# Reading the interface between a minibinder and AllR

The target was AllR, a helix-turn-helix transcriptional repressor from Acinetobacter, possibly represented here by a single domain. The site ran across a helical surface and onto neighbouring strands and loops. All structures and outcomes below are computed predictions, plausible but untested by experiment.

Target sequence: MTEKATVKSASKVIKALKGLTGHSLTGVKLNDLAKRLGENPAQTFRQLQTLIEEGLAIQMDDGSYALGRELLAIAHAHSDEVNRAQNHITEHVQRVTARTNQIKSGS

Starting 82-residue minibinder: GLSPEQEEVREYAEDAREFAEYALRVLREDPENPGKIRERLEVLETVAEELEEAGVGEPTRERLDPAMRALQEALAARERRQ

The binder's first helix faced the target between Asn40 and Arg46. Its second helix and the preceding loop met target Lys29 to Asn31, Pro41, and the stretch from Gln59 to Gly63. Each mutant was built on and compared with the incumbent, the best design so far.

## 1. K36N

K36N ranked far worse than the starting design. Binder Lys36, on helix 2, had rested against target Gln59, and with the shorter asparagine the binder could not be placed reliably. Reach may have mattered in this background.

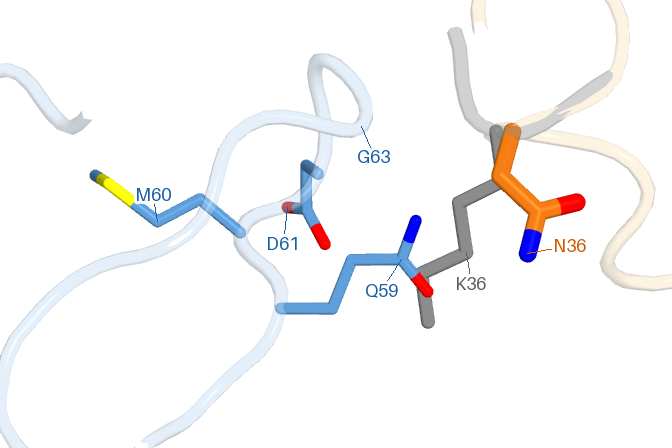
K36N overlaid on the earlier pose near target Gln59 and Gly63, with the old side chain gray, the new one orange and target residues blue. The close-ups each come from a single predicted structure, whose polar contacts are dashed; some don't hold up in repeat predictions, and the text doesn't count them.

## 2. E42W

With E42W, the design ranked far worse. Glu42 on binder helix 2 had formed a salt bridge with target Lys29 and a backbone hydrogen bond to Asn31. No dependable pose remained, perhaps because tryptophan added bulk while removing the charge.

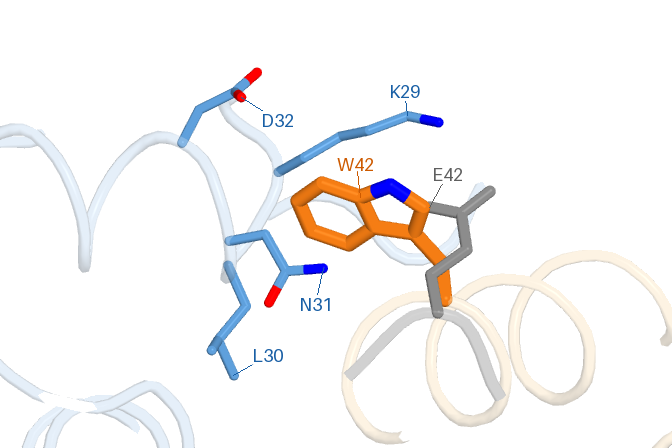
E42W on the earlier pose, beside target Lys29 and Asn31.

## 3. F19R

The helix 1 replacement F19R ranked far worse. Binder Phe19 had lain against target Phe45, and a charged arginine was probably a poor partner for that ring. The mutant's placement was uncertain.

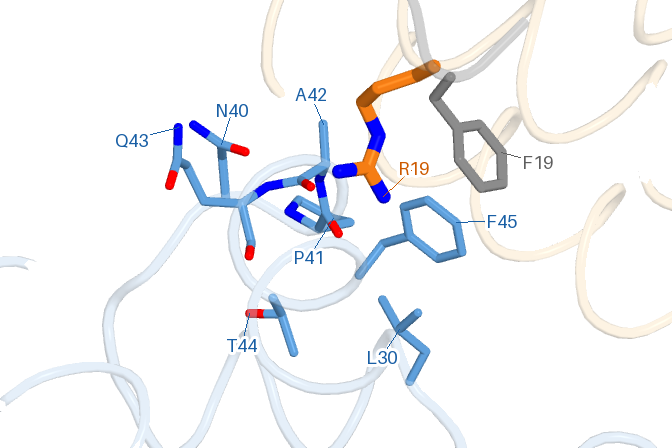
F19R on the earlier pose, with target Ala42 and Phe45.

## 4. Y22H/E42T/V43T

Y22H/E42T/V43T ranked worse. Binder Tyr22 had touched target Phe45, Glu42 had paired with target Lys29, and Val43 had met target Leu30. The replacements shrank a ring, removed a charge and put a hydroxyl at a nonpolar contact. Without a trustworthy pose, their effects could not be separated.

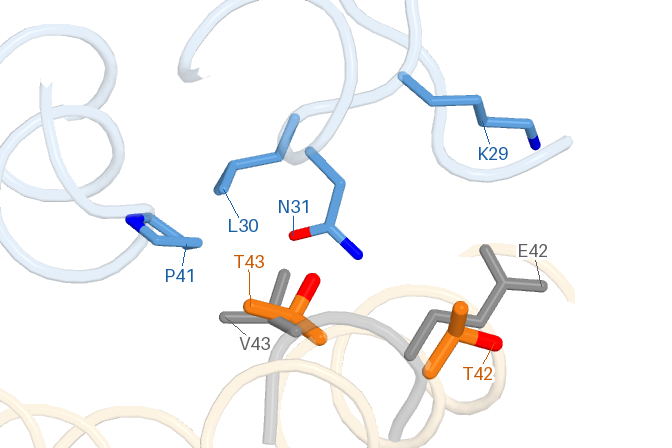
V43T and E42T near target Lys29, Leu30 and Asn31.

## 5. A16L

The A16L mutant ranked far worse. Ala16, on binder helix 1, had only grazed target Ala42. Leucine may have needed more room than was available, though no reliable complex emerged to show this.

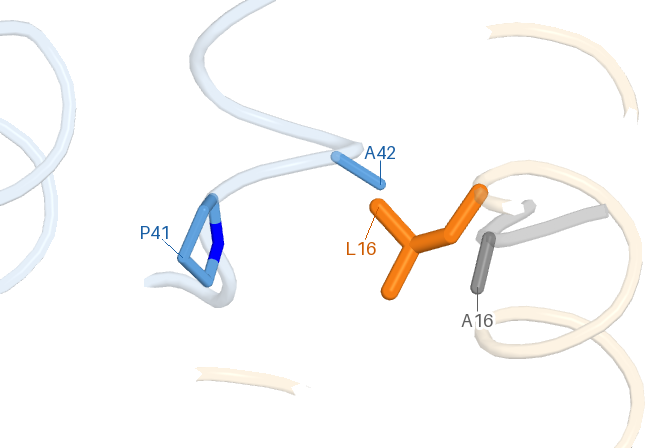
A16L on the earlier pose, facing target Pro41 and Ala42.

## 6. F19Y

F19Y ranked better and became the incumbent. Binder Tyr19 leaned on target Phe45 as phenylalanine had, preserving the aromatic character that arginine lacked. Its hydroxyl had no evident target partner, so the contacts did not explain the gain.

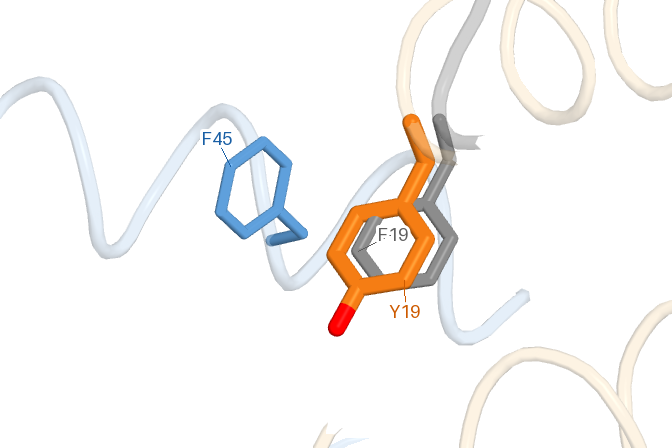
F19Y beside target Phe45.

## 7. E18F/G35A/K36N

Together, E18F/G35A/K36N ranked better, and all three were carried forward. On binder helix 1, Glu18 had no consistent contact in the incumbent, whereas Phe18 lay against target Phe45 and Arg46. On helix 2, Ala35 settled against target Asp62, which glycine had only brushed, and position 36 switched from target Gln59 to Gly63.

Binder Tyr22 also gained a hydrogen bond to target Gln59, and binder Arg40 one to the target's Gly63 backbone. Binder Asp15 picked up target Ala42, while binder Glu39 left Gly63. Since K36N alone had fared badly in the starting design, its effect apparently depended on the surrounding sequence.

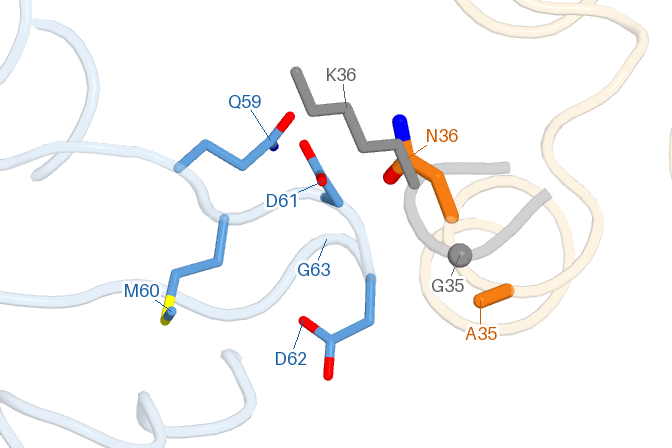
K36N and G35A along target Gln59 to Gly63.

## 8. D15Y/Y22I/T46Y

D15Y/Y22I/T46Y ranked far worse. It removed the binder side chains behind several polar links: Asp15's salt bridge to target Arg46, Tyr22's hydrogen bond to target Gln59, and Thr46's to target Asn31. Any of these losses could have left the pose as uncertain as it was.

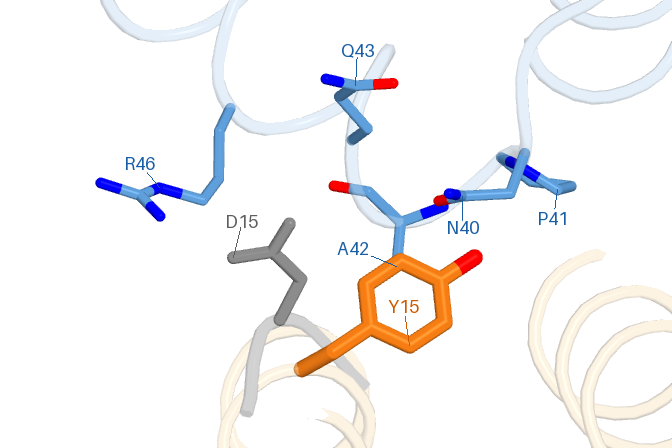
D15Y on the earlier pose, near target Ala42, Gln43 and Arg46.

## 9. Y19F/Y22R/N36K

The combination Y19F/Y22R/N36K ranked far worse. The binder shifted, its Phe19 now touching target Ala42 and Arg46 as well as Phe45, and its Lys36 meeting Gln59 instead of Gly63. Binder Arg22 stayed on Phe45 but traded the Gln59 hydrogen bond for a salt bridge with target Glu53.

Although binder Glu39 gained hydrogen bonds to target Gln59 and Tyr65, binder Tyr12, Asp15 and Phe18 each lost packing. The new polar links seemingly could not compensate for the rearrangement.

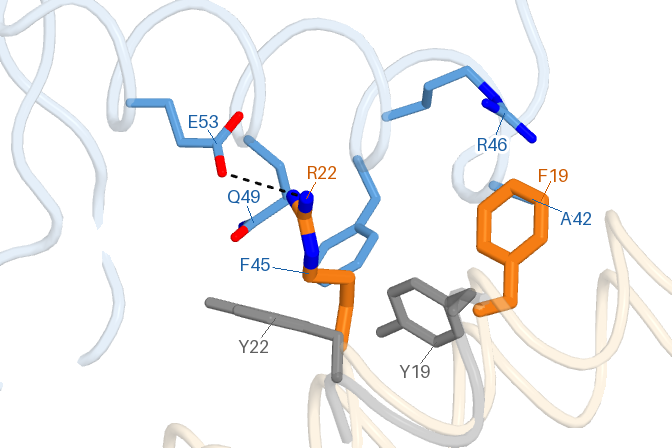
Y19F and Y22R near target Phe45, Arg46 and Glu53, with the old binder overlaid on the new pose.

## 10. N36K/E39N/T60V

N36K/E39N/T60V ranked far worse, with no well-defined complex. Binder Asn36 had touched target Gly63, and binder Glu39 had lain along target Lys29 while hydrogen bonding to the Leu30 backbone. Asparagine at 39 may have been too short for that job. Thr60, on binder helix 3, had made no lasting target contact.

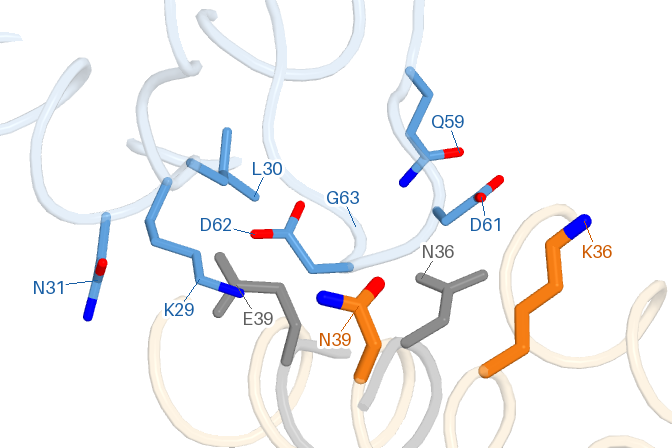
E39N and N36K with target Lys29, Leu30 and Gly63.

## 11. Y22R/N36K/T46S

With Y22R/N36K/T46S, the design ranked far worse. In a shifted pose, binder Arg22 kept target Phe45 without the Gln59 hydrogen bond, and binder Lys36 moved to Gln59. Binder Ser46 merely skimmed target Ala42, giving up threonine's hold on Asn31 and Pro41. Binder Tyr19 and Val43 gained contacts, but helix 1 lost the same packing as in mutant 9, which shared Y22R/N36K.

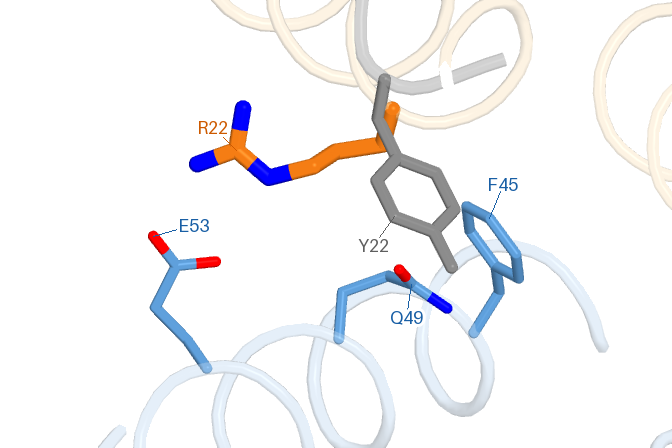
Y22R near target Phe45, Gln49 and Glu53, with the old binder overlaid on the new pose.

## 12. N36Y/V43T/T46Y

N36Y/V43T/T46Y ranked far worse. Binder Tyr36 spread over target Gln59, Asp62 and Gly63, hydrogen bonding to Gln59, and binder Thr43 added a hydrogen bond to target Asn31. However, binder positions 42 and 46 lost their bonds to Asn31, and binder Arg40 lost its bond to target Tyr65. The large rings may have gained surface at the expense of the existing polar network.

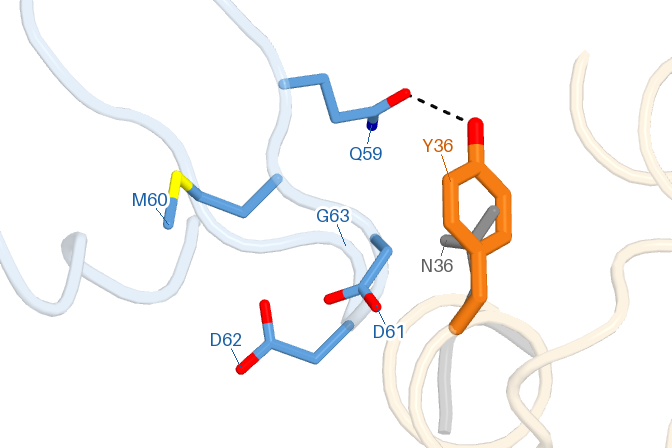
N36Y beside target Gln59, Asp62 and Gly63.

## 13. E42D/V47I/A48S

The helix 2 mutant E42D/V47I/A48S ranked better and took over as incumbent. Binder Ile47 covered target Pro41 and Ala42, where valine had reached only the proline. Binder Asp42 kept the backbone hydrogen bond to target Asn31, position 48 still had no regular partner, and binder Phe18 left target Phe45. Fuller nonpolar packing at 47 was a plausible cause, but that replacement was not tested alone.

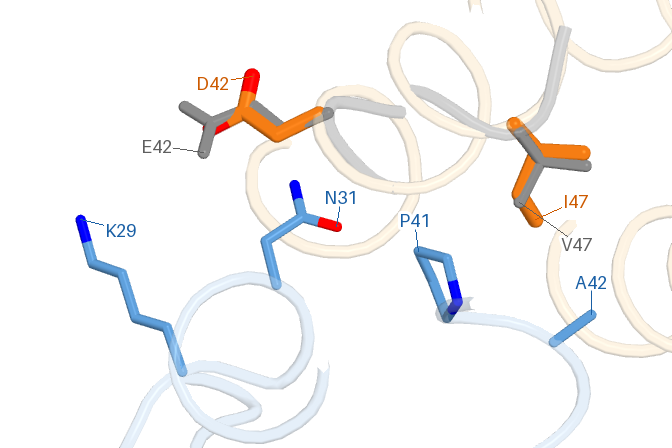
V47I and E42D with target Asn31, Pro41 and Ala42.

## 14. R40G/I47L/E50S

R40G/I47L/E50S ranked far worse and could not be positioned with confidence. Binder Arg40 had hydrogen bonded to target Tyr65 and the Gly63 backbone. Glycine removed that side chain and may also have loosened helix 2. Leucine changed the branching that had faced target Pro41 and Ala42, while binder Glu50 had been peripheral.

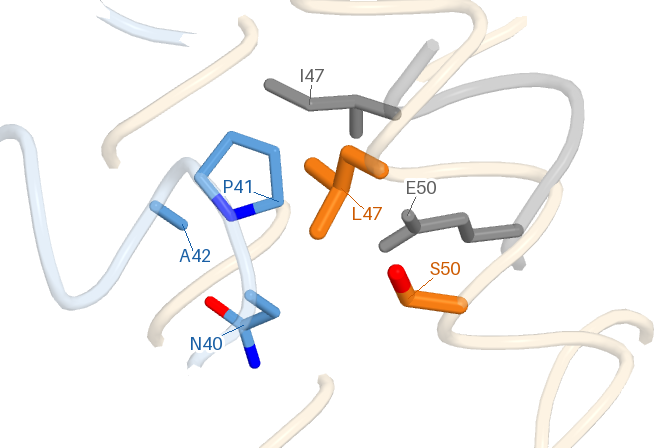
I47L and E50S near target Asn40, Pro41 and Ala42.

## 15. D15R/Y22R/E50L

The D15R/Y22R/E50L mutant ranked far worse, its pose unresolved. Reversing the charge of binder Asp15 probably set up repulsion with target Arg46. Replacing binder Tyr22 also removed a ring from target Phe45 and a hydrogen-bond partner from Gln59, whereas binder Glu50 had scarcely reached the target.

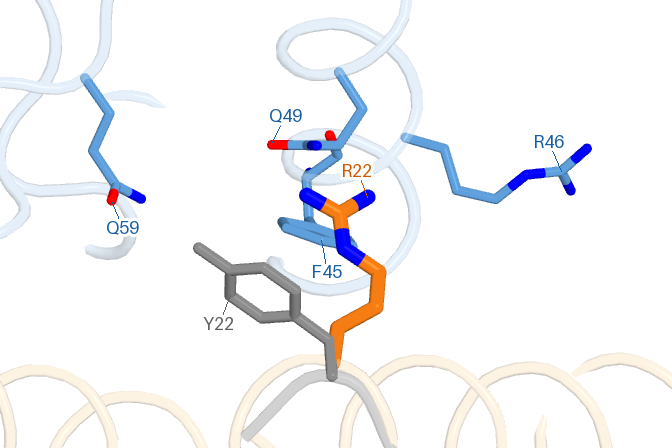
Y22R on the earlier pose, near target Phe45 and Gln59.

## 16. N36K

On its own, N36K ranked far worse. Binder Asn36 had sat against target Gly63, but lysine only brushed Met60 to Gly63. Binder Arg40 lost its hydrogen bond to the Gly63 backbone, although binder Phe18 regained target Phe45.

This reversed the preference seen in mutant 1. In the newer background, compact asparagine apparently helped seat helix 2 against the target loop, so N36K may also have hurt mutants 9, 10 and 11.

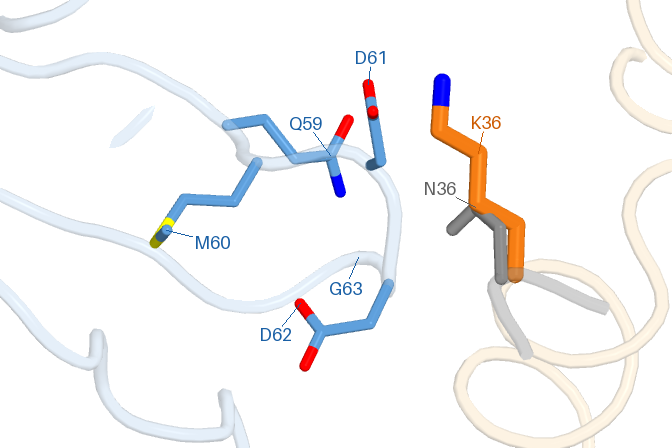
N36K along target Gln59 to Gly63.

## 17. Y19F/T46D/R63V

Y19F/T46D/R63V ranked far worse, with no convincing placement. It undid the favorable tyrosine beside target Phe45 and put a charge where binder Thr46 had both touched and hydrogen bonded to target Asn31. Arg63, on binder helix 3, had no persistent target contact, though an indirect effect remained possible.

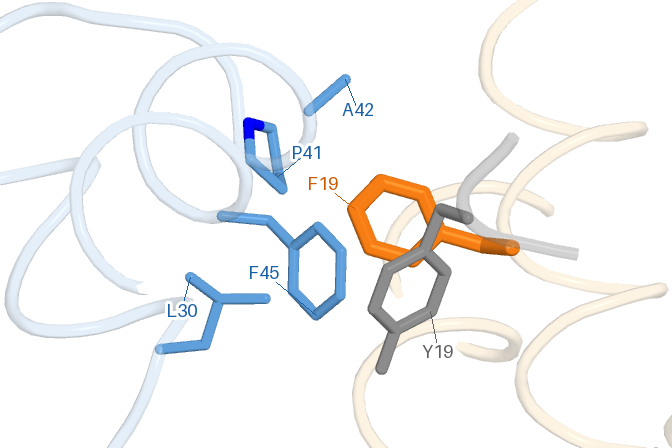
Y19F with target Leu30, Ala42 and Phe45.

## 18. D15R/Y22R/E53R

With D15R/Y22R/E53R, the design ranked far worse and again lacked a reliable pose. Glu53, on binder helix 2, had not steadily engaged the target. The parallel with mutant 15 pointed to D15R/Y22R, which replaced partners of target Arg46, Phe45 and Gln59, without showing which replacement mattered more.

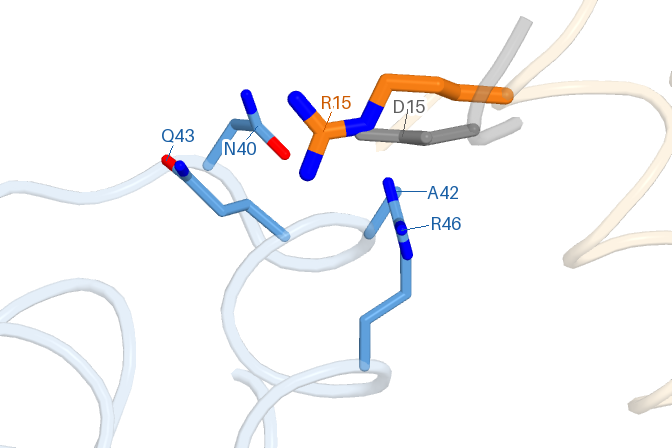
D15R on the earlier pose, near target Gln43 and Arg46.

## What the target asked of a binder

The best design was mutant 13, carrying E18F/F19Y/G35A/K36N/E42D/V47I/A48S. It ranked far better than the start, and its interface was predicted with confidence.

Final sequence: GLSPEQEEVREYAEDARFYAEYALRVLREDPENPANIRERLDVLETISEELEEAGVGEPTRERLDPAMRALQEALAARERRQ

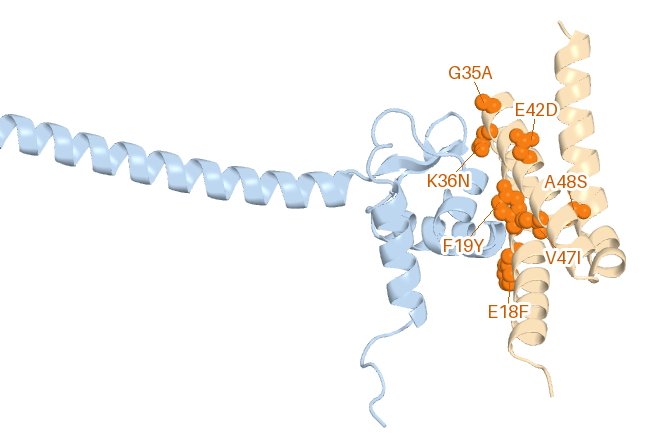
The whole final complex, with the target pale blue, the binder pale orange and side chains that differ from the start as orange spheres.

On binder helix 1, the predictions favored aromatic rings at 19 and 22 against target Phe45, with tyrosine preferred at 19 and Tyr22 also bonding to target Gln59. They retained acidic Asp15 opposite target Arg46 and a small alanine at 16. Binder Tyr12 covered target Asn40 and Ala42 but was never varied.

On helix 2, they favored compact Ala35 and Asn36 against the target's Asp62–Gly63 loop, with the asparagine preference depending on background. Binder Glu39 and Arg40, like loop residue Asn33, hydrogen bonded to the target backbone, and Arg40 also reached target Tyr65. Binder Thr46 and the Asp42 backbone engaged target Asn31. Branched nonpolar side chains completed the face, Val43 on target Leu30 and Ile47 on target Pro41 and Ala42.

Single replacements argued against leucine at binder position 16, arginine at 19, tryptophan at 42 and, in the final background, lysine at 36. Less decisively, since these came only in combinations, the predictions disfavored arginine at 15 or 22, threonine at 43, and giving up Glu39, Arg40 or Thr46.